# Designing a nanobody against ribosomal silencing factor RsfS

The target, RsfS from the Terrabacteria group: MFTRNVYNLNMSKSTILENYARMVTDIASENLGEEIVLLDTGEISLFSEFSILITGQTDRHLESLSQKIMREMKKSGNKIHHKEGSGKTGWILLDYFGLSVHILLDEKRNNYDLESLWSSAKEIVRIH

The starting nanobody, numbered sequentially along its chain: EVQLVESGGGLVQAGGSLRLSCVASGITLSIMALAWYRQPPGNERDWVATILRDLTSYADSVKGRFTVSRDNAKNTLYLQMNSLEPEDTATYYCWDAGHDIWGQGTLVTVSS

Predicted structure:
């Protein structure tokens, strides 16, 4: 077997999952998500190798972001495992087995000091 | 009926310990953040601790003294409070982020 393409695509499951995570940050940015943070949480959590925080502006914006992310992830072959929360509760979780996506109103994100949960995680991406 | 019910509060001497429980009924505790807050007499509600799956965080004033945990089989959130100080006197509330519901509170009084 001599194909350079196989050698160039020799990615671990962790690398494949990071590529999905980066796609989510791009989708969120393109759809006006704010304060988007991608974290490497594999050393601090058994449940999530990567975690993403996204601030949405309104209840409807949270729902819109979640639906757009779910559609694009499904098109890319990654079906959601679990969804919890809603625009009405101000916090939506999208769980993709090892990748957790948190979409929150600013009030929920700031009032509960949520970034302290991940304070020892390595930050991979931060978008305004 | 869907509710969170705190218990385990009471009067304790400074330096003592208490464990608070928050039992959910009518729902399963969410896998999102669960948190403890407290409201000292005559003051605003302050954040105490949060748990999200296996991640935890604490307010600076309680770090090293308080431990938040959950038992999914019992549908219960806990707050273990050690080395209690008079400044810890408050009504303690639990919050479930996924359902956006609060308990009604349990009073903790720490005497000097």
């Amino acid at each position: 077997m001599f194909t350079r393409n196989v050698y160039n695509l020799n990615m671990s499951k962790s690398t494949i999952l990071e590529n999905y995570a980066r796609m989510v940050t791009d989708i969120a940015s393109e759809n006006l998500g704010e304060e988007i943070v991608l974290l490497d949480t594999g050393e601090i959590s058994l449940f999530s190798e990567f975690s993403i925080l996204i601030t949405g502006q309104t209840d409807r914006h949270l729902e819109s972001l979640s639906q757009k992310i779910m559609r694009e992830m499904k098109k890319s072959g990654n079906k959601i495992h679990h969804k919890e929360g809603s625009g009405k509760t101000g916090w939506i979780l999208l769980d993709y087995f090892g990748l957790s996506v948190h979409i929150l109103l600013d009030e929920k994100r700031n009032n509960y000091d949520l970034e302290s949960l991940w304070s020892s995680a390595k930050e991979i991406v931060r978008i305004h | 009926e869907v509710q969170l019910v705190e218990s385990g509060g009471g009067l304790v001497q400074a330096g003592g310990s208490l464990r608070l429980s928050c039992v959910a009924s009518g729902i399963t505790l969410s896998i999102m953040a669960l948190a403890w807050y407290r409201q000292p007499p005559g003051n605003e509600r302050d954040w105490v601790a949060t748990i999200l799956r296996d991640l935890t965080s604490y307010a600076d004033s309680v770090k090293g003294r308080f431990t938040v945990s959950r038992d999914n089989a019992k549908n219960t959130l806990y707050l273990q409070m050690n080395s209690l100080e008079p400044e810890d006197t408050a009504t303690y509330y639990c919050w479930d982020a996924g359902h956006d519901i609060w308990g009604q509170g349990t009073l903790v009084t720490v005497s000097s």

All structures and binding effects described here were computed, not measured.

## Trial 1

Changing the binder's Leu52 to Val and Ser57 to Thr, both in CDR2, gave a large predicted loss. Leu52 had reached the target's Trp91, His102, Leu117 and Trp118, whereas the shorter valine reached only Leu117. Thr57 kept the hydrogen bond to target Ser116 but packed less against it. Lost reach at position 52 is the likelier cause, though the substitutions were not separated. The starting design remained the template.

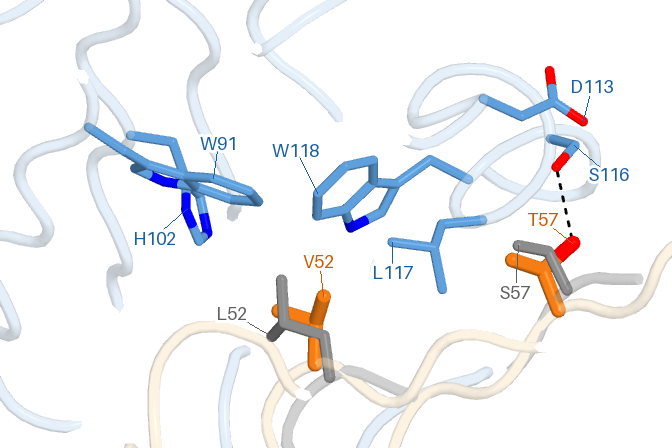
Leu52 to Val and Ser57 to Thr near target Trp91, His102, Ser116, Leu117 and Trp118, with old side chains gray, new ones orange and target residues blue. Here and below, any dashes link polar atoms that lie close in one sampled model; the discussion ignores those that don't recur across predictions.

## Trial 2

With Ala33 to Trp and Leu34 to Met in CDR1, the nanobody was predicted to bind better. Alanine had touched only the target's Trp91, while the broad tryptophan ring also covered Leu104, Tyr112 and Leu114. Position 34 made no stable contact either way, so burial of this hydrophobic patch probably explains the gain, although Trp33 was not tried alone. Nearby, binder Ser30 gained a hydrogen bond to target Glu84 as Ile31 lost one. Both substitutions entered the template.

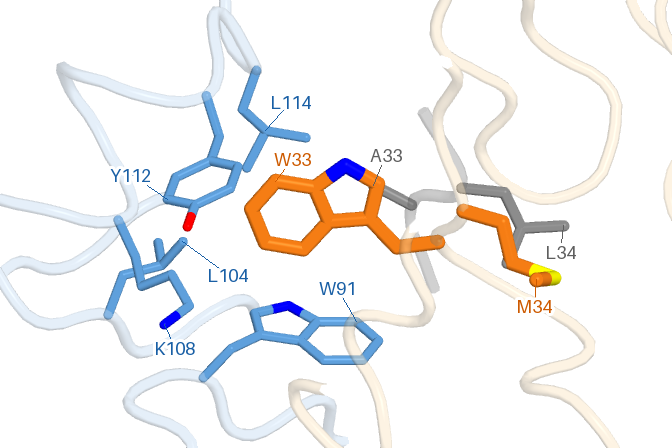
Ala33 to Trp and Leu34 to Met, with target Trp91, Leu104, Tyr112 and Leu114.

## Trial 3

Leu55 to Tyr in CDR2 made predicted binding much weaker. Leucine had nestled against the target's Ile44, Ser45, Leu117 and Trp118. Tyrosine added a hydrogen bond to Trp118 but lost Leu117, suggesting that a flat, polar-tipped ring fits this mostly nonpolar spot poorly. Leu55 stayed.

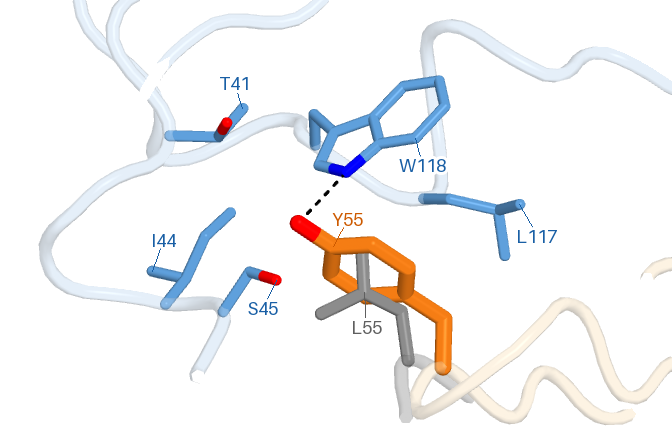
Leu55 to Tyr beside target Ile44, Ser45, Leu117 and Trp118.

## Trial 4

Ser30 to Asn in CDR1, together with Arg53 to Asn in CDR2, ranked worse than the template. Asn30 did not maintain serine's hydrogen bond to the target's Glu84. Asn53 still lay against target Phe47 but gave up arginine's salt bridge to Asp95. Either unreplaced polar contact could account for the decline, and neither substitution was kept.

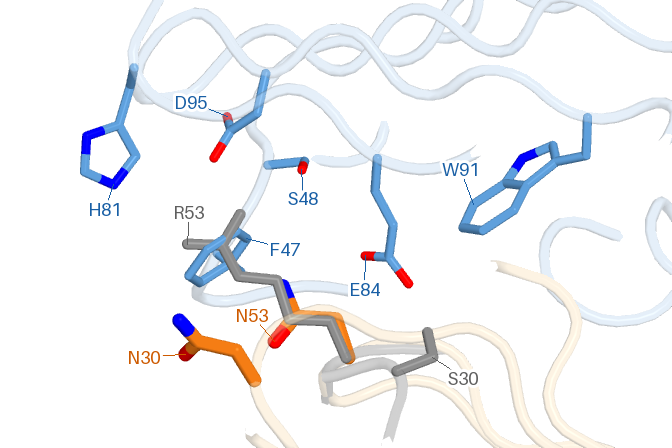
Ser30 to Asn and Arg53 to Asn, with target Phe47, Glu84 and Asp95.

## Trial 5

On its own, Arg53 to Phe was predicted to be harmful. The ring kept contact with the target's Phe47 and extended to Leu93, Ser100 and His102, but the salt bridge to Asp95 disappeared. The extra packing apparently did not make up for it in this template, which retained Arg53.

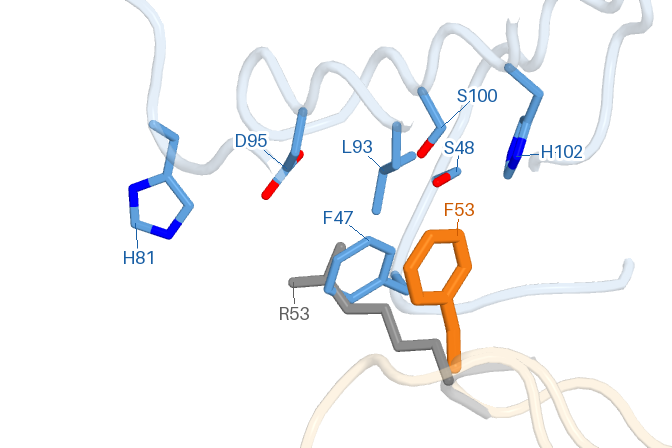
Arg53 to Phe among target Phe47, Leu93, Asp95, Ser100 and His102.

## Trial 6

Met32 to Gly in CDR1 and Gly98 to Ala in CDR3 produced a predicted gain. Methionine had rested on the target's Glu84, Trp91 and Leu93, and glycine only grazed Glu84 and Trp91. Meanwhile position 98 went from faint contact to packing against those same residues, with a backbone hydrogen bond to target Thr89. Binder Ser30 lost its bond to Glu84. Removing bulk from one loop may have let the other settle closer, but the credit cannot be divided. The pair was carried forward.

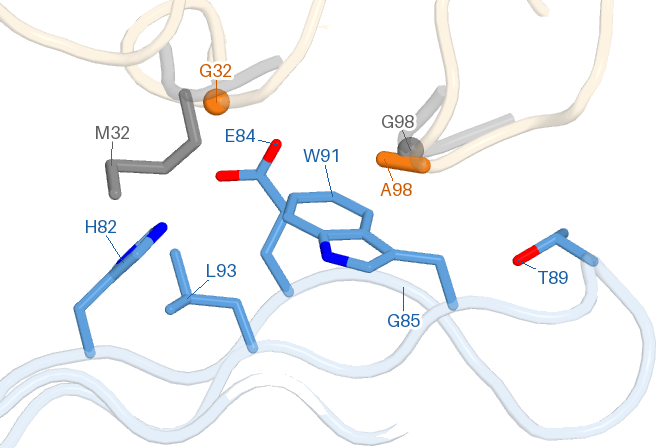
Met32 to Gly and Gly98 to Ala near target Glu84, Thr89, Trp91 and Leu93.

## Trial 7

Substituting Ile31 to His and Gly32 to Asn in CDR1 ranked far worse. Ile31 had packed against the target's His82, but both new residues merely brushed Glu84. CDR1 seems to have lost useful nonpolar contact, which a new hydrogen bond from binder Arg53 to target Ser100 did not offset. The template was unchanged.

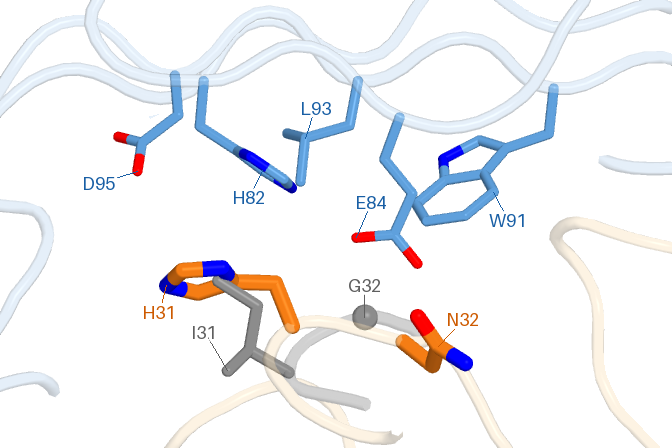
Ile31 to His and Gly32 to Asn, with target His82, Glu84 and Trp91.

## Trial 8

Thr50 to Val and Asp54 to Gln in CDR2 brought a steep predicted loss. Valine touched the target's Leu117 just as threonine had. Asp54, however, had hydrogen-bonded to target Ser45 and the backbone of Leu46, and the longer glutamine kept only the packing on Phe47. Those missing bonds are the more plausible cause, though the pair was tested together. Both were discarded.

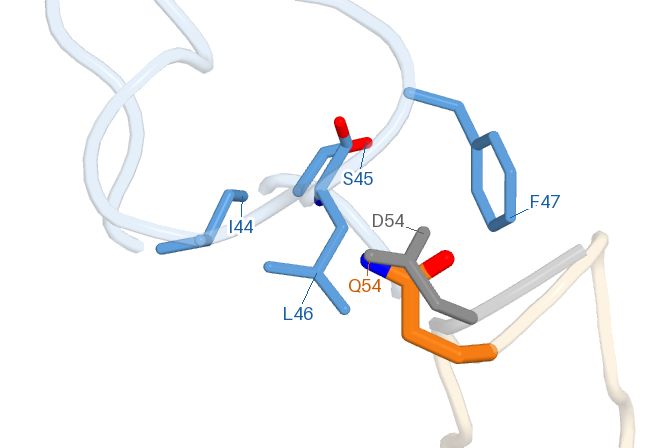
Asp54 to Gln beside target Ile44, Ser45, Leu46 and Phe47.

## Trial 9

The combination of Trp33 to Ala in CDR1 and Leu55 to Glu in CDR2 was predicted to bind far worse. No reliable bound arrangement emerged, so the new contacts are unknown. Removing the ring from the target's Trp91 patch and putting a charge where leucine had met Ile44, Leu117 and Trp118 could each have been damaging. The template kept Trp33 and Leu55.

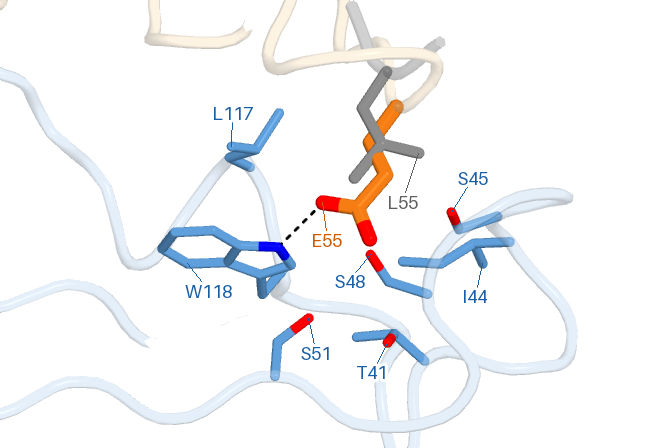
Leu55 to Glu, with target Ile44, Ser45, Leu117 and Trp118.

## Trial 10

Gly32 to Asn, this time alone, weakened predicted binding. Glycine had lightly touched the target's Glu84 and Trp91, and asparagine only skimmed Glu84. The drop was smaller than in trial 7, suggesting that His31 had added harm there. Gly32 was retained.

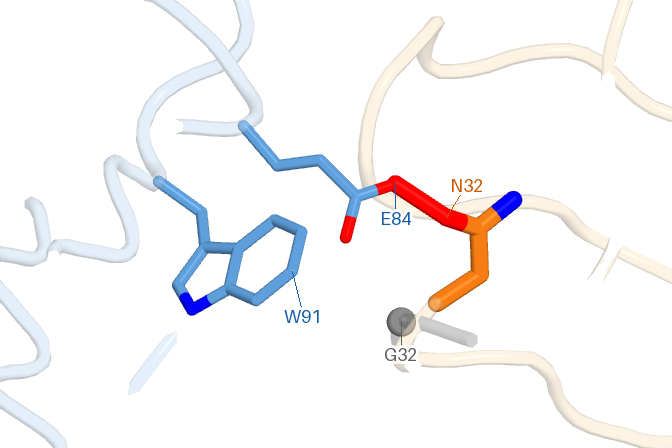
Gly32 to Asn near target Glu84 and Trp91.

## Trial 11

Arg53 to Phe, retried on the template carrying Gly32 and Ala98, ranked about the same. It again traded the salt bridge with target Asp95 for packing on Leu93 and His102. Elsewhere, binder Ser30 regained its bond to target Glu84, while binder Asp54, Ser57 and Ala98 each lost some packing. The contrast with trial 5 suggests that this substitution's effect depends on its surroundings. It was not adopted.

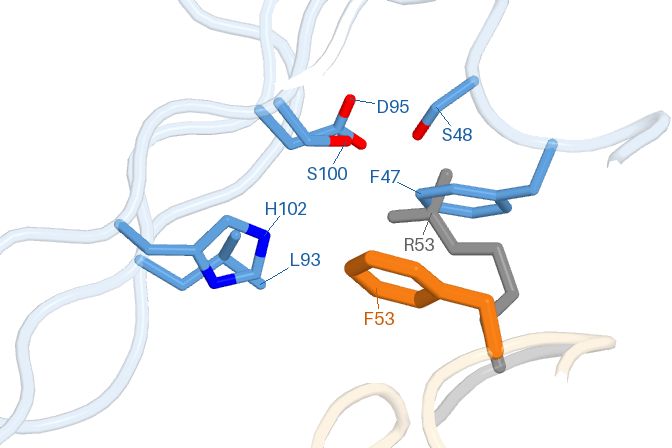
Arg53 to Phe, with target Phe47, Leu93, Asp95 and His102.

## Trial 12

Predicted binding fell sharply with Gly32 to Val. Valine made only glancing contact with the target's Glu84 and none with Trp91, too small a change to explain the result. The loop may need glycine's backbone freedom or lack of bulk, and the template kept it.

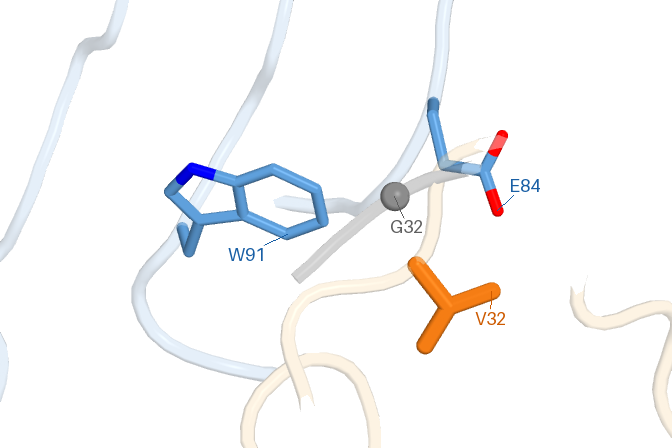
Gly32 to Val near target Glu84 and Trp91.

## Trial 13

The nanobody was predicted to bind worse with Asp54 to Tyr. Tyrosine packed along the target's Ser45, Leu46 and Phe47 and preserved the bond to the Leu46 backbone. However, the hydrogen bond to Ser45 vanished, and binder Leu55 lost touch with target Ile44. As with glutamine, a larger side chain seems unable to reproduce aspartate's fit to this loop. Asp54 stayed.

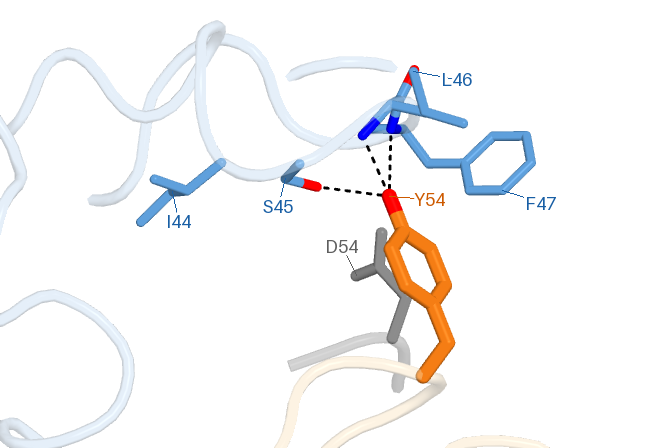
Asp54 to Tyr along target Ile44, Ser45, Leu46 and Phe47.

## Trial 14

Arg53 to Glu, a charge reversal, was predicted to be helpful. Glutamate gave up the salt bridge to the target's Asp95 but stayed against Phe47 and hydrogen-bonded to Ser48 and Ser100. Binder Ile31 also gained contact with target Phe47, and binder Ala97 formed a backbone hydrogen bond to target Thr89. Serine hydroxyls are good partners for a carboxylate, and neither asparagine nor phenylalanine had made these bonds, which may be why glutamate did better. Glu53 joined the template.

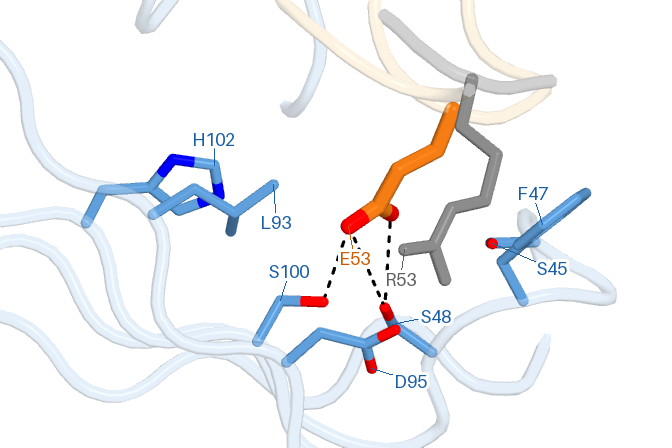
Arg53 to Glu among target Phe47, Ser48, Asp95 and Ser100.

## Trial 15

Ser57 to Asp was predicted to be harmless but brought no gain. Aspartate preserved the hydrogen bond to the target's Ser116 and the contact with Leu117. Packing against Ser116 fell away, as did that of binder Asp54 on target Phe47. Either small polar residue appears to serve here, and Ser57 remained.

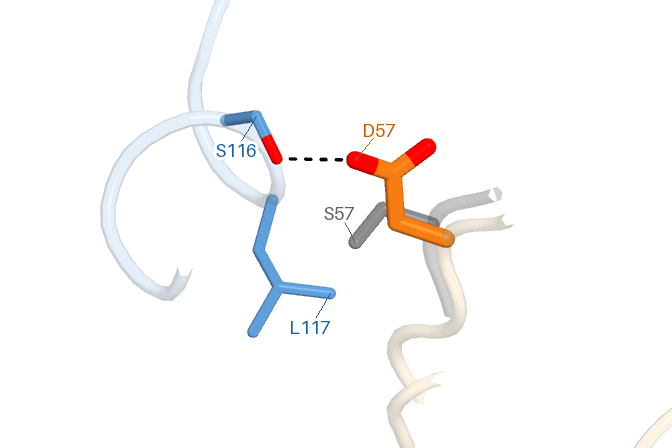
Ser57 to Asp beside target Ser116 and Leu117.

## Trial 16

Gly32 to Tyr in CDR1, paired with Trp95 to Met in CDR3, gave a large predicted loss. Tyrosine packed on the target's Glu84 but missed Trp91. Binder Trp95 had lain against target Lys108 and Tyr112, whereas methionine scarcely reached Lys108. Binder Ala97 also lost its hold on target Thr89 and Trp91. Crowding in CDR1 and the missing ring in CDR3 may both have contributed, and neither substitution was kept.

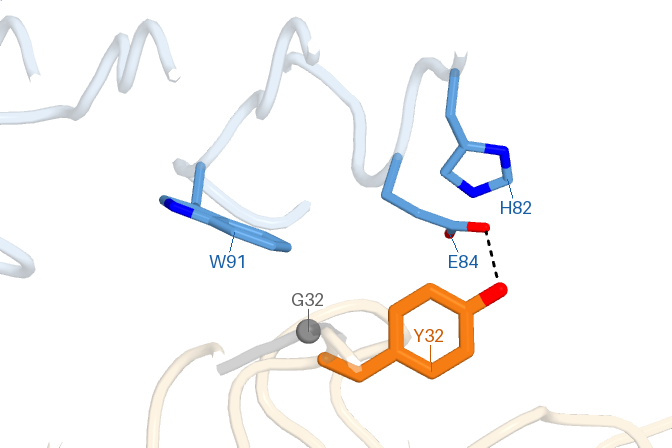
Gly32 to Tyr, with target His82, Glu84 and Trp91.

## The final design

The best design came from trial 14. It carried Met32 to Gly, Ala33 to Trp, Leu34 to Met, Arg53 to Glu and Gly98 to Ala. It ranked far better than the start, and its interface was predicted with confidence.

Its sequence: EVQLVESGGGLVQAGGSLRLSCVASGITLSIGWMAWYRQPPGNERDWVATILEDLTSYADSVKGRFTVSRDNAKNTLYLQMNSLEPEDTATYYCWDAAHDIWGQGTLVTVSS

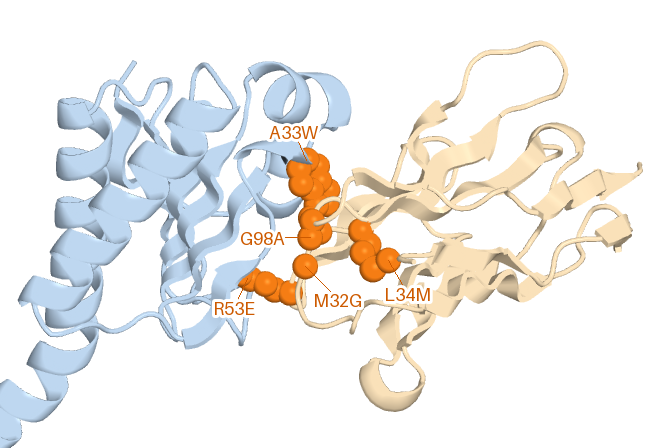
The whole final complex, with the target pale blue, the binder pale orange and side chains that differ from the start as orange spheres.

## What RsfS wants from a binder

The predictions favor broad nonpolar coverage of the target's Trp91, Leu104, Tyr112 and Leu114, supplied here by binder Trp33, with binder Trp95 alongside on Lys108 and Tyr112. They also favor leucines at binder positions 52 and 55 against target Leu117 and Trp118, and Ile31 against target His82.

Around that core, the models prefer well-placed polar groups: binder Glu53 for target Ser48 and Ser100, Asp54 for Ser45 and the Leu46 backbone, and serine or aspartate at 57 for Ser116. Small residues at binder positions 32 and 98 appear to let CDR3 reach target Thr89, while binder Asp100, never varied, paired with target Lys108.

The clearest things to avoid, by prediction, are replacing the binder's Gly32 in this final arrangement, enlarging Asp54 and putting tyrosine at 55. Designs that shortened Leu52 or removed either interface tryptophan also ranked far worse, though always alongside another substitution.